# Fitting a nanobody to an Ogr/Delta-like zinc finger

How can one binder suit a site where charged side chains, hydrophobic patches and exposed backbone lie side by side? That is the problem posed by this Ogr/Delta-like zinc finger from Betaproteobacteria. All structures and changes in binding here are computed, and none has been checked by measurement.

Target: MSMNCPHCGQISTTRTSKPVSLISKETWYQCRNLECGHTFVAVTEVVRTLSPSARPNPLVRLPISRPATRR

Starting nanobody: QVQLQESGGGLVQAGGSLRLSCAASGTVDDDNPMGWYRQAPGKERELVASIVDESDIKYADSVKGRFTISRDNAKNTVYLQMNSLKPEDTAVYYCAVVVFDPDDGGRRHKYWGQGTQVTVSS

Predicted starting complex, target first:
């Protein structure tokens, strides 16, 4: 999913990305608005496990999502 | 770098048509936004039309329905078809592109052509 430019609100093109850890990467974006011209970096991070891996990497520790709150 | 060469300007009578071309050289790709600006004497430079691809085209209100921007990625060229020209369209027309430079930390570089004169007589 592309990220909207925080300055002008228009869609940005994903240019490149690089991993910075096992659970995070940096992604470079270019705003598609010619008059804006913003280029920026966003961080994507794995924040929690929904279903455990069947082949876990022991160097990865993530919180597990808890069951939905009952009413 | 990037060089932009405009062509197709000239003198035309009101109601006439012109087609501007902007050939880009250097490191321009299909995702770099490109477009046309114009500047009339005593006025600020204004965006006329911009394009990334067919789903991302913008026009100034004053030219909608009369001007059509298009892009030929195989020739690395942007076109502006100007129909139903009016004296108020008289200006120097500039091509522009904004490139993303991955070797410069993702900094942007904006390049301009030298401009091509369009003069619309009554």
């Amino acid at each position: 999913m592309s990220m909207n430019c925080p300055h002008c609100g228009q869609i940005s093109t994903t240019r490149t990305s690089k991993p910075v850890s096992l659970i995070s990467k940096e992604t470079w974006y270019q705003c598609r608005n010619l008059e804006c011209g913003h280029t920026f970096v966003a961080v994507t991070e794995v924040v929690r496990t929904l279903s455990p891996s069947a082949r876990p990497n022991p160097l990865v520790r993530l919180p597990i999502s808890r069951p939905a709150t009952r009413r | 770098q990037v060089q932009l060469q405009e062509s197709g300007g000239g003198l035309v009578q009101a109601g006439g048509s012109l087609r501007l071309s902007c050939a880009a050289s250097g490191t321009v790709d299909d995702d770099n936004p490109m477009g046309w600006y114009r500047q009339a004497p005593g006025k600020e430079r204004e965006l006329v039309a911009s394009i990334v691809d067919e789903s991302d085209i913008k026009y100034a209100d004053s030219v909608k329905g009369r001007f059509t921007i298009s892009r030929d990625n195989a020739k690395n060229t942007v076109y502006l078809q100007m129909n139903s020209l009016k004296p108020e369209d008289t200006a120097v027309y500039y091509c522009a592109v904004v490139v993303f430079d991955p070797d410069d930390g993702g900094r942007r570089h904006k390049y301009w052509g030298q401009g091509t004169q369009v003069t619309v007589s009554s």

Numbering runs sequentially along each chain, without an antibody scheme. The target site includes R15, W28, Q30 and T39 on strands, and R32, L34 and G37 in loops. The nanobody meets it with its framework and binding loops, CDR1 to CDR3. Each design edits the current lead, initially the starting nanobody, and is compared with it.

## 1. F100I

What happens when isoleucine replaces the binder's F100 in CDR3?

Prediction: The design comes out far behind. F100 rests against the target's R15, W28, Q30 and T39, whereas with isoleucine the complex cannot be modelled reliably. A shorter, branched side chain probably cannot cover this patch as a flat ring does.

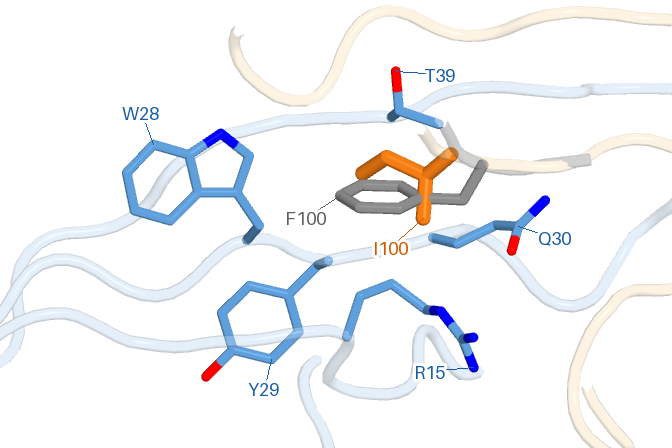
F100I near target R15, W28, Q30 and T39, with the old side chain gray, the new one orange and target residues blue. In every panel, a dashed line is a polar contact in that particular model; the text goes by what most predictions agree on, which may be fewer bonds.

## 2. D31E

Does a longer acidic side chain in CDR1 change anything?

Prediction: Predicted affinity is about the same, and the lead stands. Like aspartate, glutamate touches the target's T13 and forms a salt bridge with its R15, so the extra length seems easily accommodated.

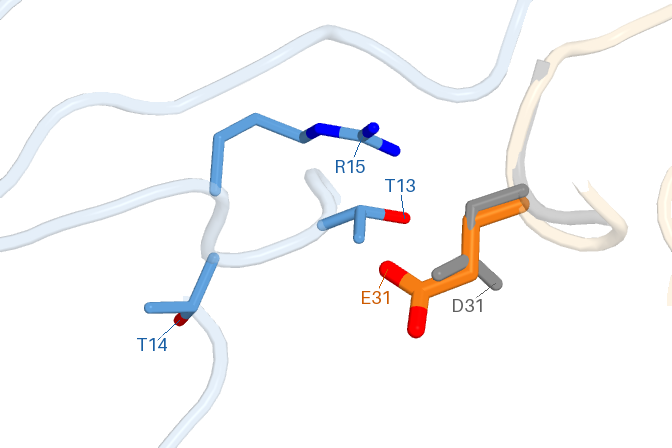
D31E beside target T13, T14 and R15.

## 3. S50D

How does aspartate fare in place of serine in CDR2?

Prediction: The edit is predicted to be very harmful. The binder's S50 lies against the target's L34, and aspartate leaves no dependable binding arrangement. Burying a charge beside leucine is probably costly.

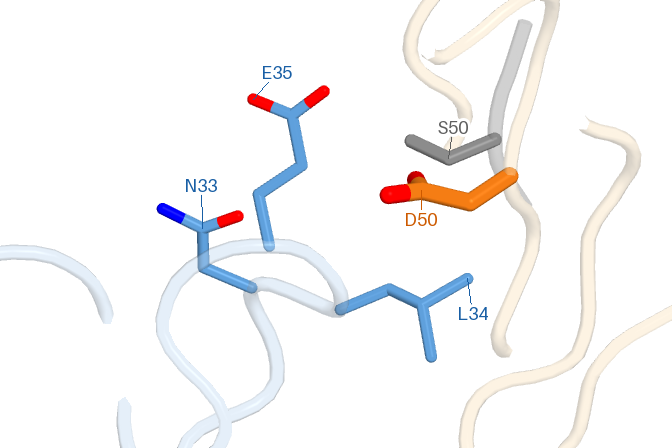
S50D with target N33, L34 and E35.

## 4. V97E

What follows when glutamate replaces valine at the base of CDR3?

Prediction: Predicted affinity is lower. Valine only grazes the target's L34, and glutamate finds no lasting partner on the target. The binder's N32 gains a hydrogen bond to target R15, and its D56 leans on target R32, so the contacts do not explain the decline.

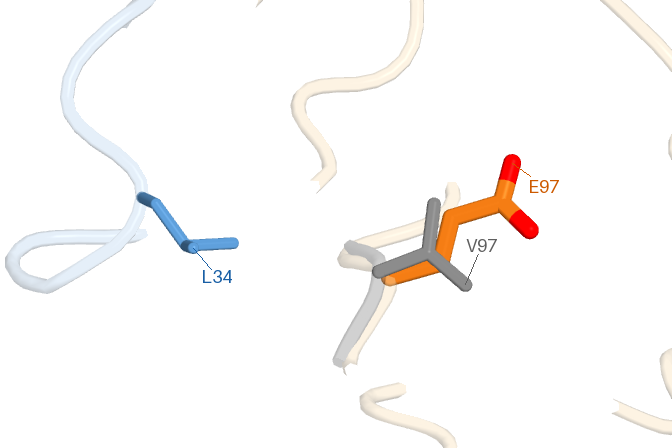
V97E near target L34.

## 5. D31N

What does removing this CDR1 charge do?

Prediction: The edit is predicted to be harmless, with no gain to carry forward. Asparagine keeps the contact with target T13 but loses the salt bridge to R15. That bridge appears dispensable, perhaps because the binder's D29 also pairs with R15.

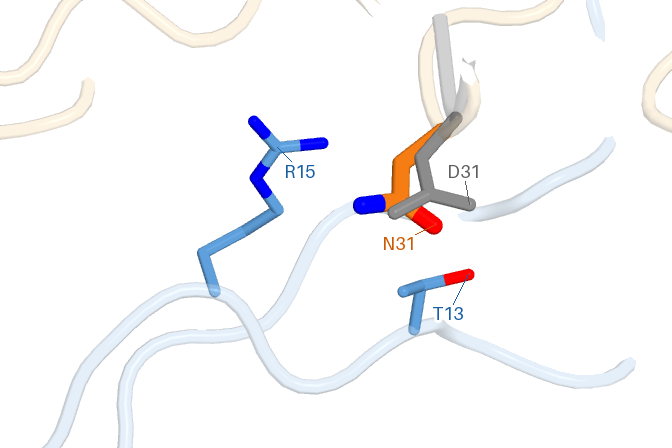
D31N beside target T13 and R15.

## 6. R108K

How does lysine compare with arginine in CDR3?

Prediction: It comes out behind. Both lie against the target's G37, but only arginine hydrogen-bonds to that residue's backbone. Since the charge is unchanged, arginine's reach and hydrogen-bonding geometry are probably what count.

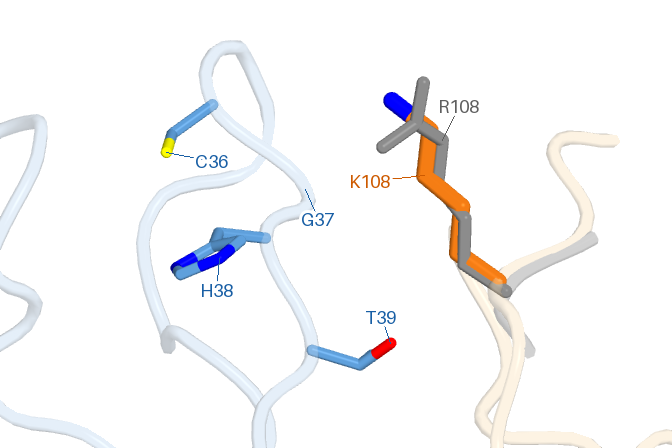
R108K with target C36, G37, H38 and T39.

## 7. N32S

What is the effect of a smaller polar residue at this CDR1 position?

Prediction: Predicted affinity is higher, and this design becomes the current lead. Asparagine brushes the target's R15 and Q30, and serine only R15, while the binder's D31 loses touch with target T13. These contacts do not account for the gain, though the loop may settle more easily.

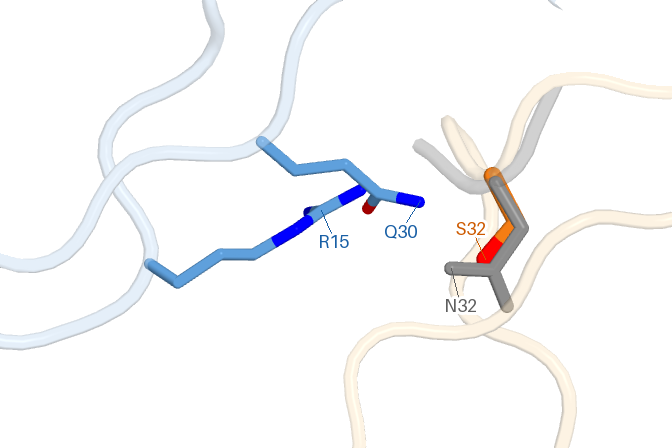
N32S near target R15 and Q30.

## 8. D56N

What happens when an amide replaces this CDR2 acid?

Prediction: The design falls behind the current lead, which carries N32S. The binder's D56 forms a salt bridge with target R32, while asparagine makes only glancing contact. Charge seems to matter here, even with the binder's D53 serving the same arginine.

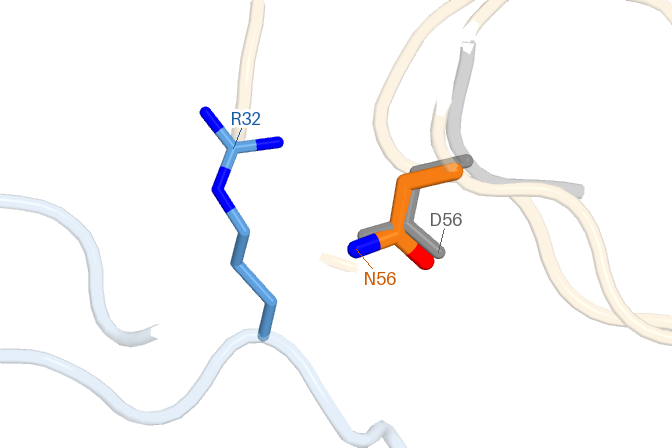
D56N beside target R32.

## 9. G106Q

How does this CDR3 glycine respond to gaining a side chain?

Prediction: Predicted affinity is much lower. The backbone hydrogen bond to target T39 disappears, and glutamine makes no persistent contact. The binder's F100 also loses target Q30, and its R108 loses the bond to target G37, although its K110 gains one to the target's L34 backbone. The loop's fit probably depends on glycine's small size or flexibility.

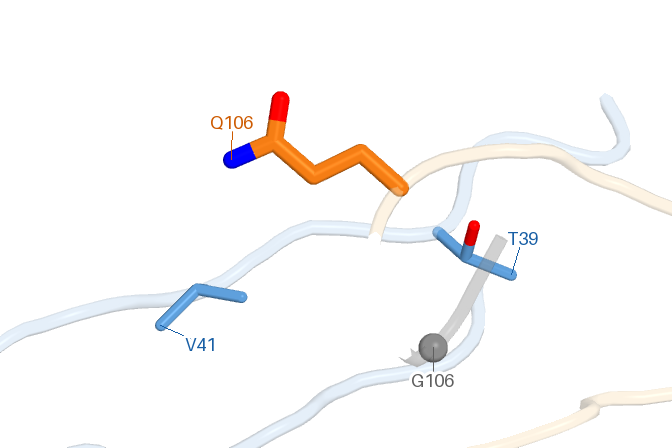
G106Q near target T39 and V41, with the old binder superimposed on the new pose.

## 10. G35V

What does valine do in place of glycine at the end of CDR1?

Prediction: It comes out far behind. The binder's G35 only skims target L34, and with valine the model settles on no convincing complex. Glycine may leave room that the leucine needs.

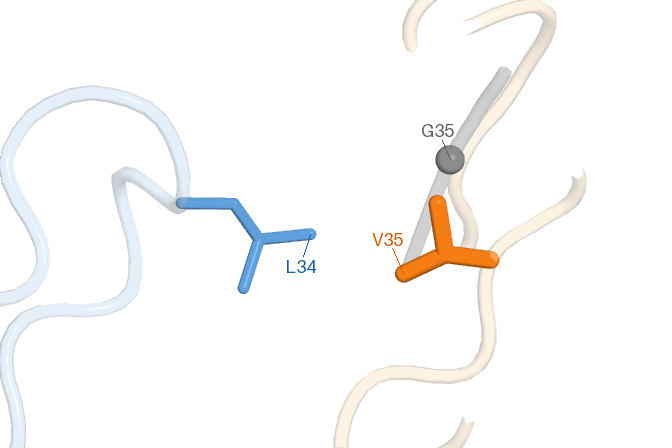
G35V near target L34.

## 11. R108I

How does a hydrophobic residue fare in place of this CDR3 arginine?

Prediction: The edit is predicted to be harmful. Isoleucine touches the target's G37 and T39 but cannot supply the hydrogen bond to G37, and the binder's F100 loses contact with T39. Lysine also loses that bond, which supports its importance.

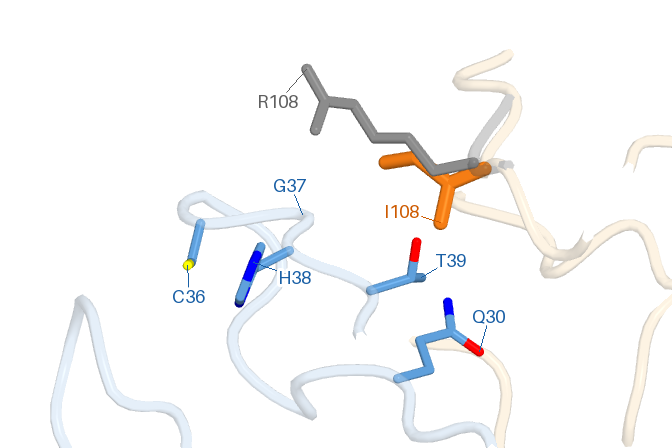
R108I with target Q30, G37, T39 and their neighbours.

## 12. D31L

What does leucine do at this acidic CDR1 position?

Prediction: The design comes out about level, so D31 stays. In the current lead, D31 makes a salt bridge and a backbone hydrogen bond with target R15. Leucine instead nestles against T13 and R15, while the binder's D56 adds close contact with target R32. The position appears tolerant of varied chemistry.

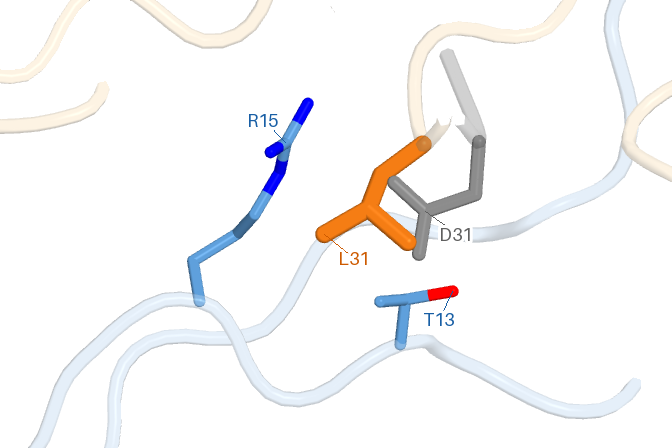
D31L beside target T13 and R15.

## 13. F100Q

How does polar glutamine compare with phenylalanine in CDR3?

Prediction: Predicted affinity falls sharply. Glutamine still meets the target's R15, Q30 and T39 and adds a hydrogen bond to its Y29 backbone, but loses W28. The new bond apparently cannot replace a broad aromatic surface.

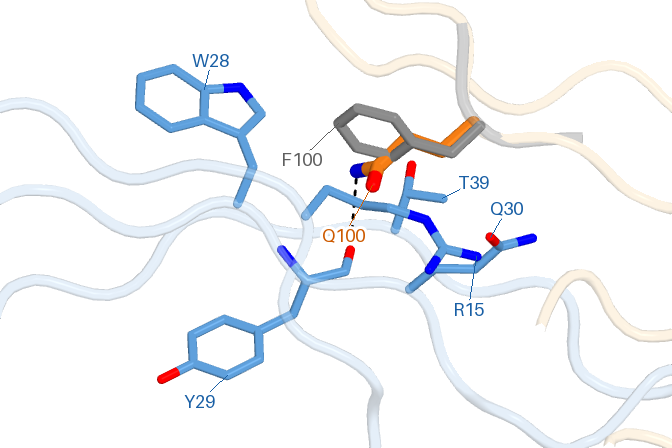
F100Q with target R15, W28, Y29, Q30 and T39.

## 14. F100G

What follows from removing this CDR3 side chain altogether?

Prediction: The design lands far behind. Nothing replaces the ring against the target's R15, W28, Q30 and T39, and no reliable complex emerges. Together with isoleucine and glutamine, this points to F100 as an anchor.

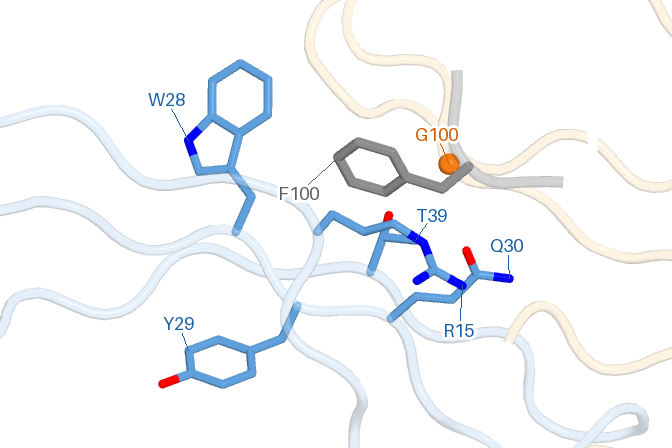
F100G with target R15, W28, Y29, Q30 and T39.

## 15. P102Y

What happens when tyrosine replaces proline in CDR3?

Prediction: The edit is predicted to be helpful and joins N32S in the current lead. Proline has no consistent contact with the target, whereas tyrosine lies against its R15. Aromatic rings pair well with arginine, a plausible reason, though removing proline may also relax the loop.

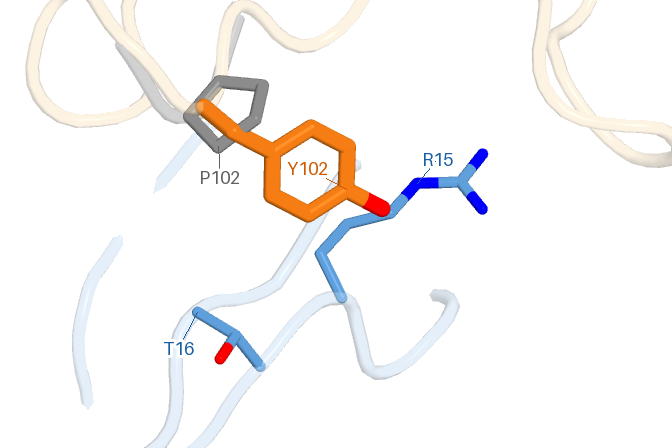
P102Y near target R15 and T16.

## 16. V98N

How does asparagine fare in place of this CDR3 valine?

Prediction: It comes out ahead and is carried forward. Asparagine retains valine's backbone hydrogen bond to target Q30 and contact with L34, and adds a hydrogen bond to the L34 backbone. The binder's K110 now bonds to that backbone too, and its G105 gains a backbone bond to target W28. A compact amide seems to help this network form.

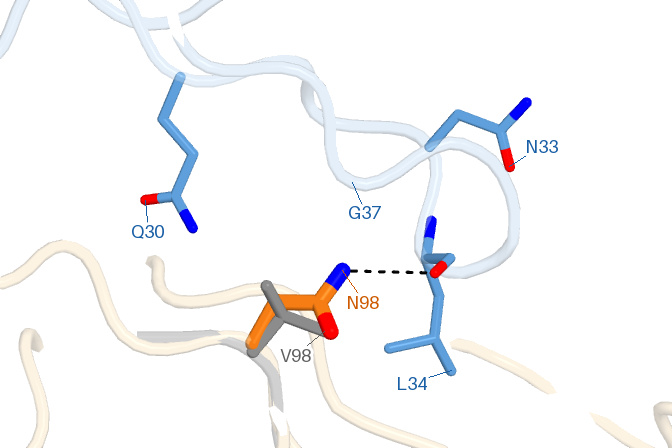
V98N with target Q30, N33, L34 and G37.

## 17. N98Y

What does tyrosine do at the same CDR3 position?

Prediction: Predicted affinity is lower, so N98 stays. Tyrosine keeps the backbone bond to target Q30 and touches L34 and G37, but the bonds from binder residues 98 and 110 to the L34 backbone vanish. Like valine, it seems to leave that backbone less well served.

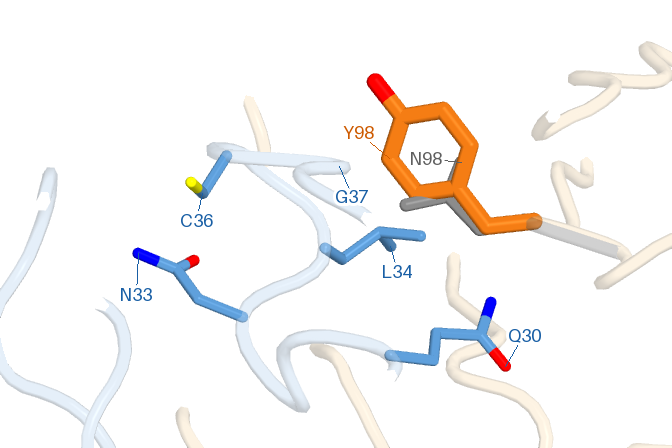
N98Y with target Q30, L34, G37 and their neighbours.

## What the target wants

The best design carries N32S+V98N+P102Y. It comes out far ahead of the start in the prediction, with a moderately confident modelled interface.

Final nanobody: QVQLQESGGGLVQAGGSLRLSCAASGTVDDDSPMGWYRQAPGKERELVASIVDESDIKYADSVKGRFTISRDNAKNTVYLQMNSLKPEDTAVYYCAVNVFDYDDGGRRHKYWGQGTQVTVSS

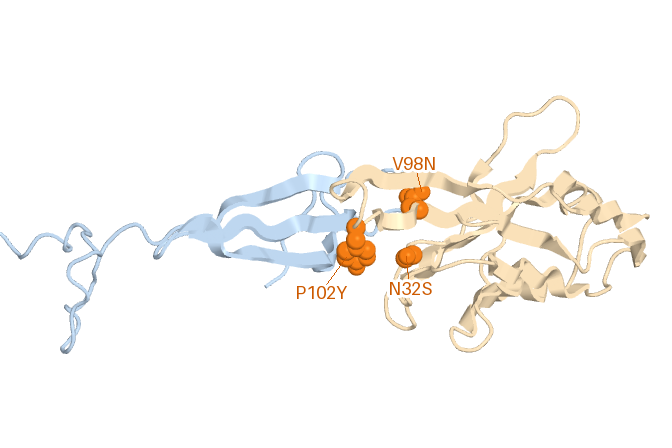
The final complex, with the target pale blue, the binder pale orange and side chains that differ from the start as orange spheres.

The predictions favor aromatic cover for the target's strands: binder F100 across R15, W28, Q30 and T39, and Y102 against R15. They also favor an acid at binder position 56, opposite target R32, and serine over asparagine at binder position 32. Binder position 31 accepts acidic, amide and hydrophobic side chains.

The target's exposed backbone appears to reward well-placed hydrogen bonds, notably from binder N98 to L34 and from binder G106 to T39. Arginine is preferred at binder position 108, although it is not among the final model's main contacts.

Around target L34, the predictions favor keeping the binder's small G35 and S50. They argue against acids at binder positions 50 and 97, added bulk at 35, 98 and 106, and giving up the ring at 100.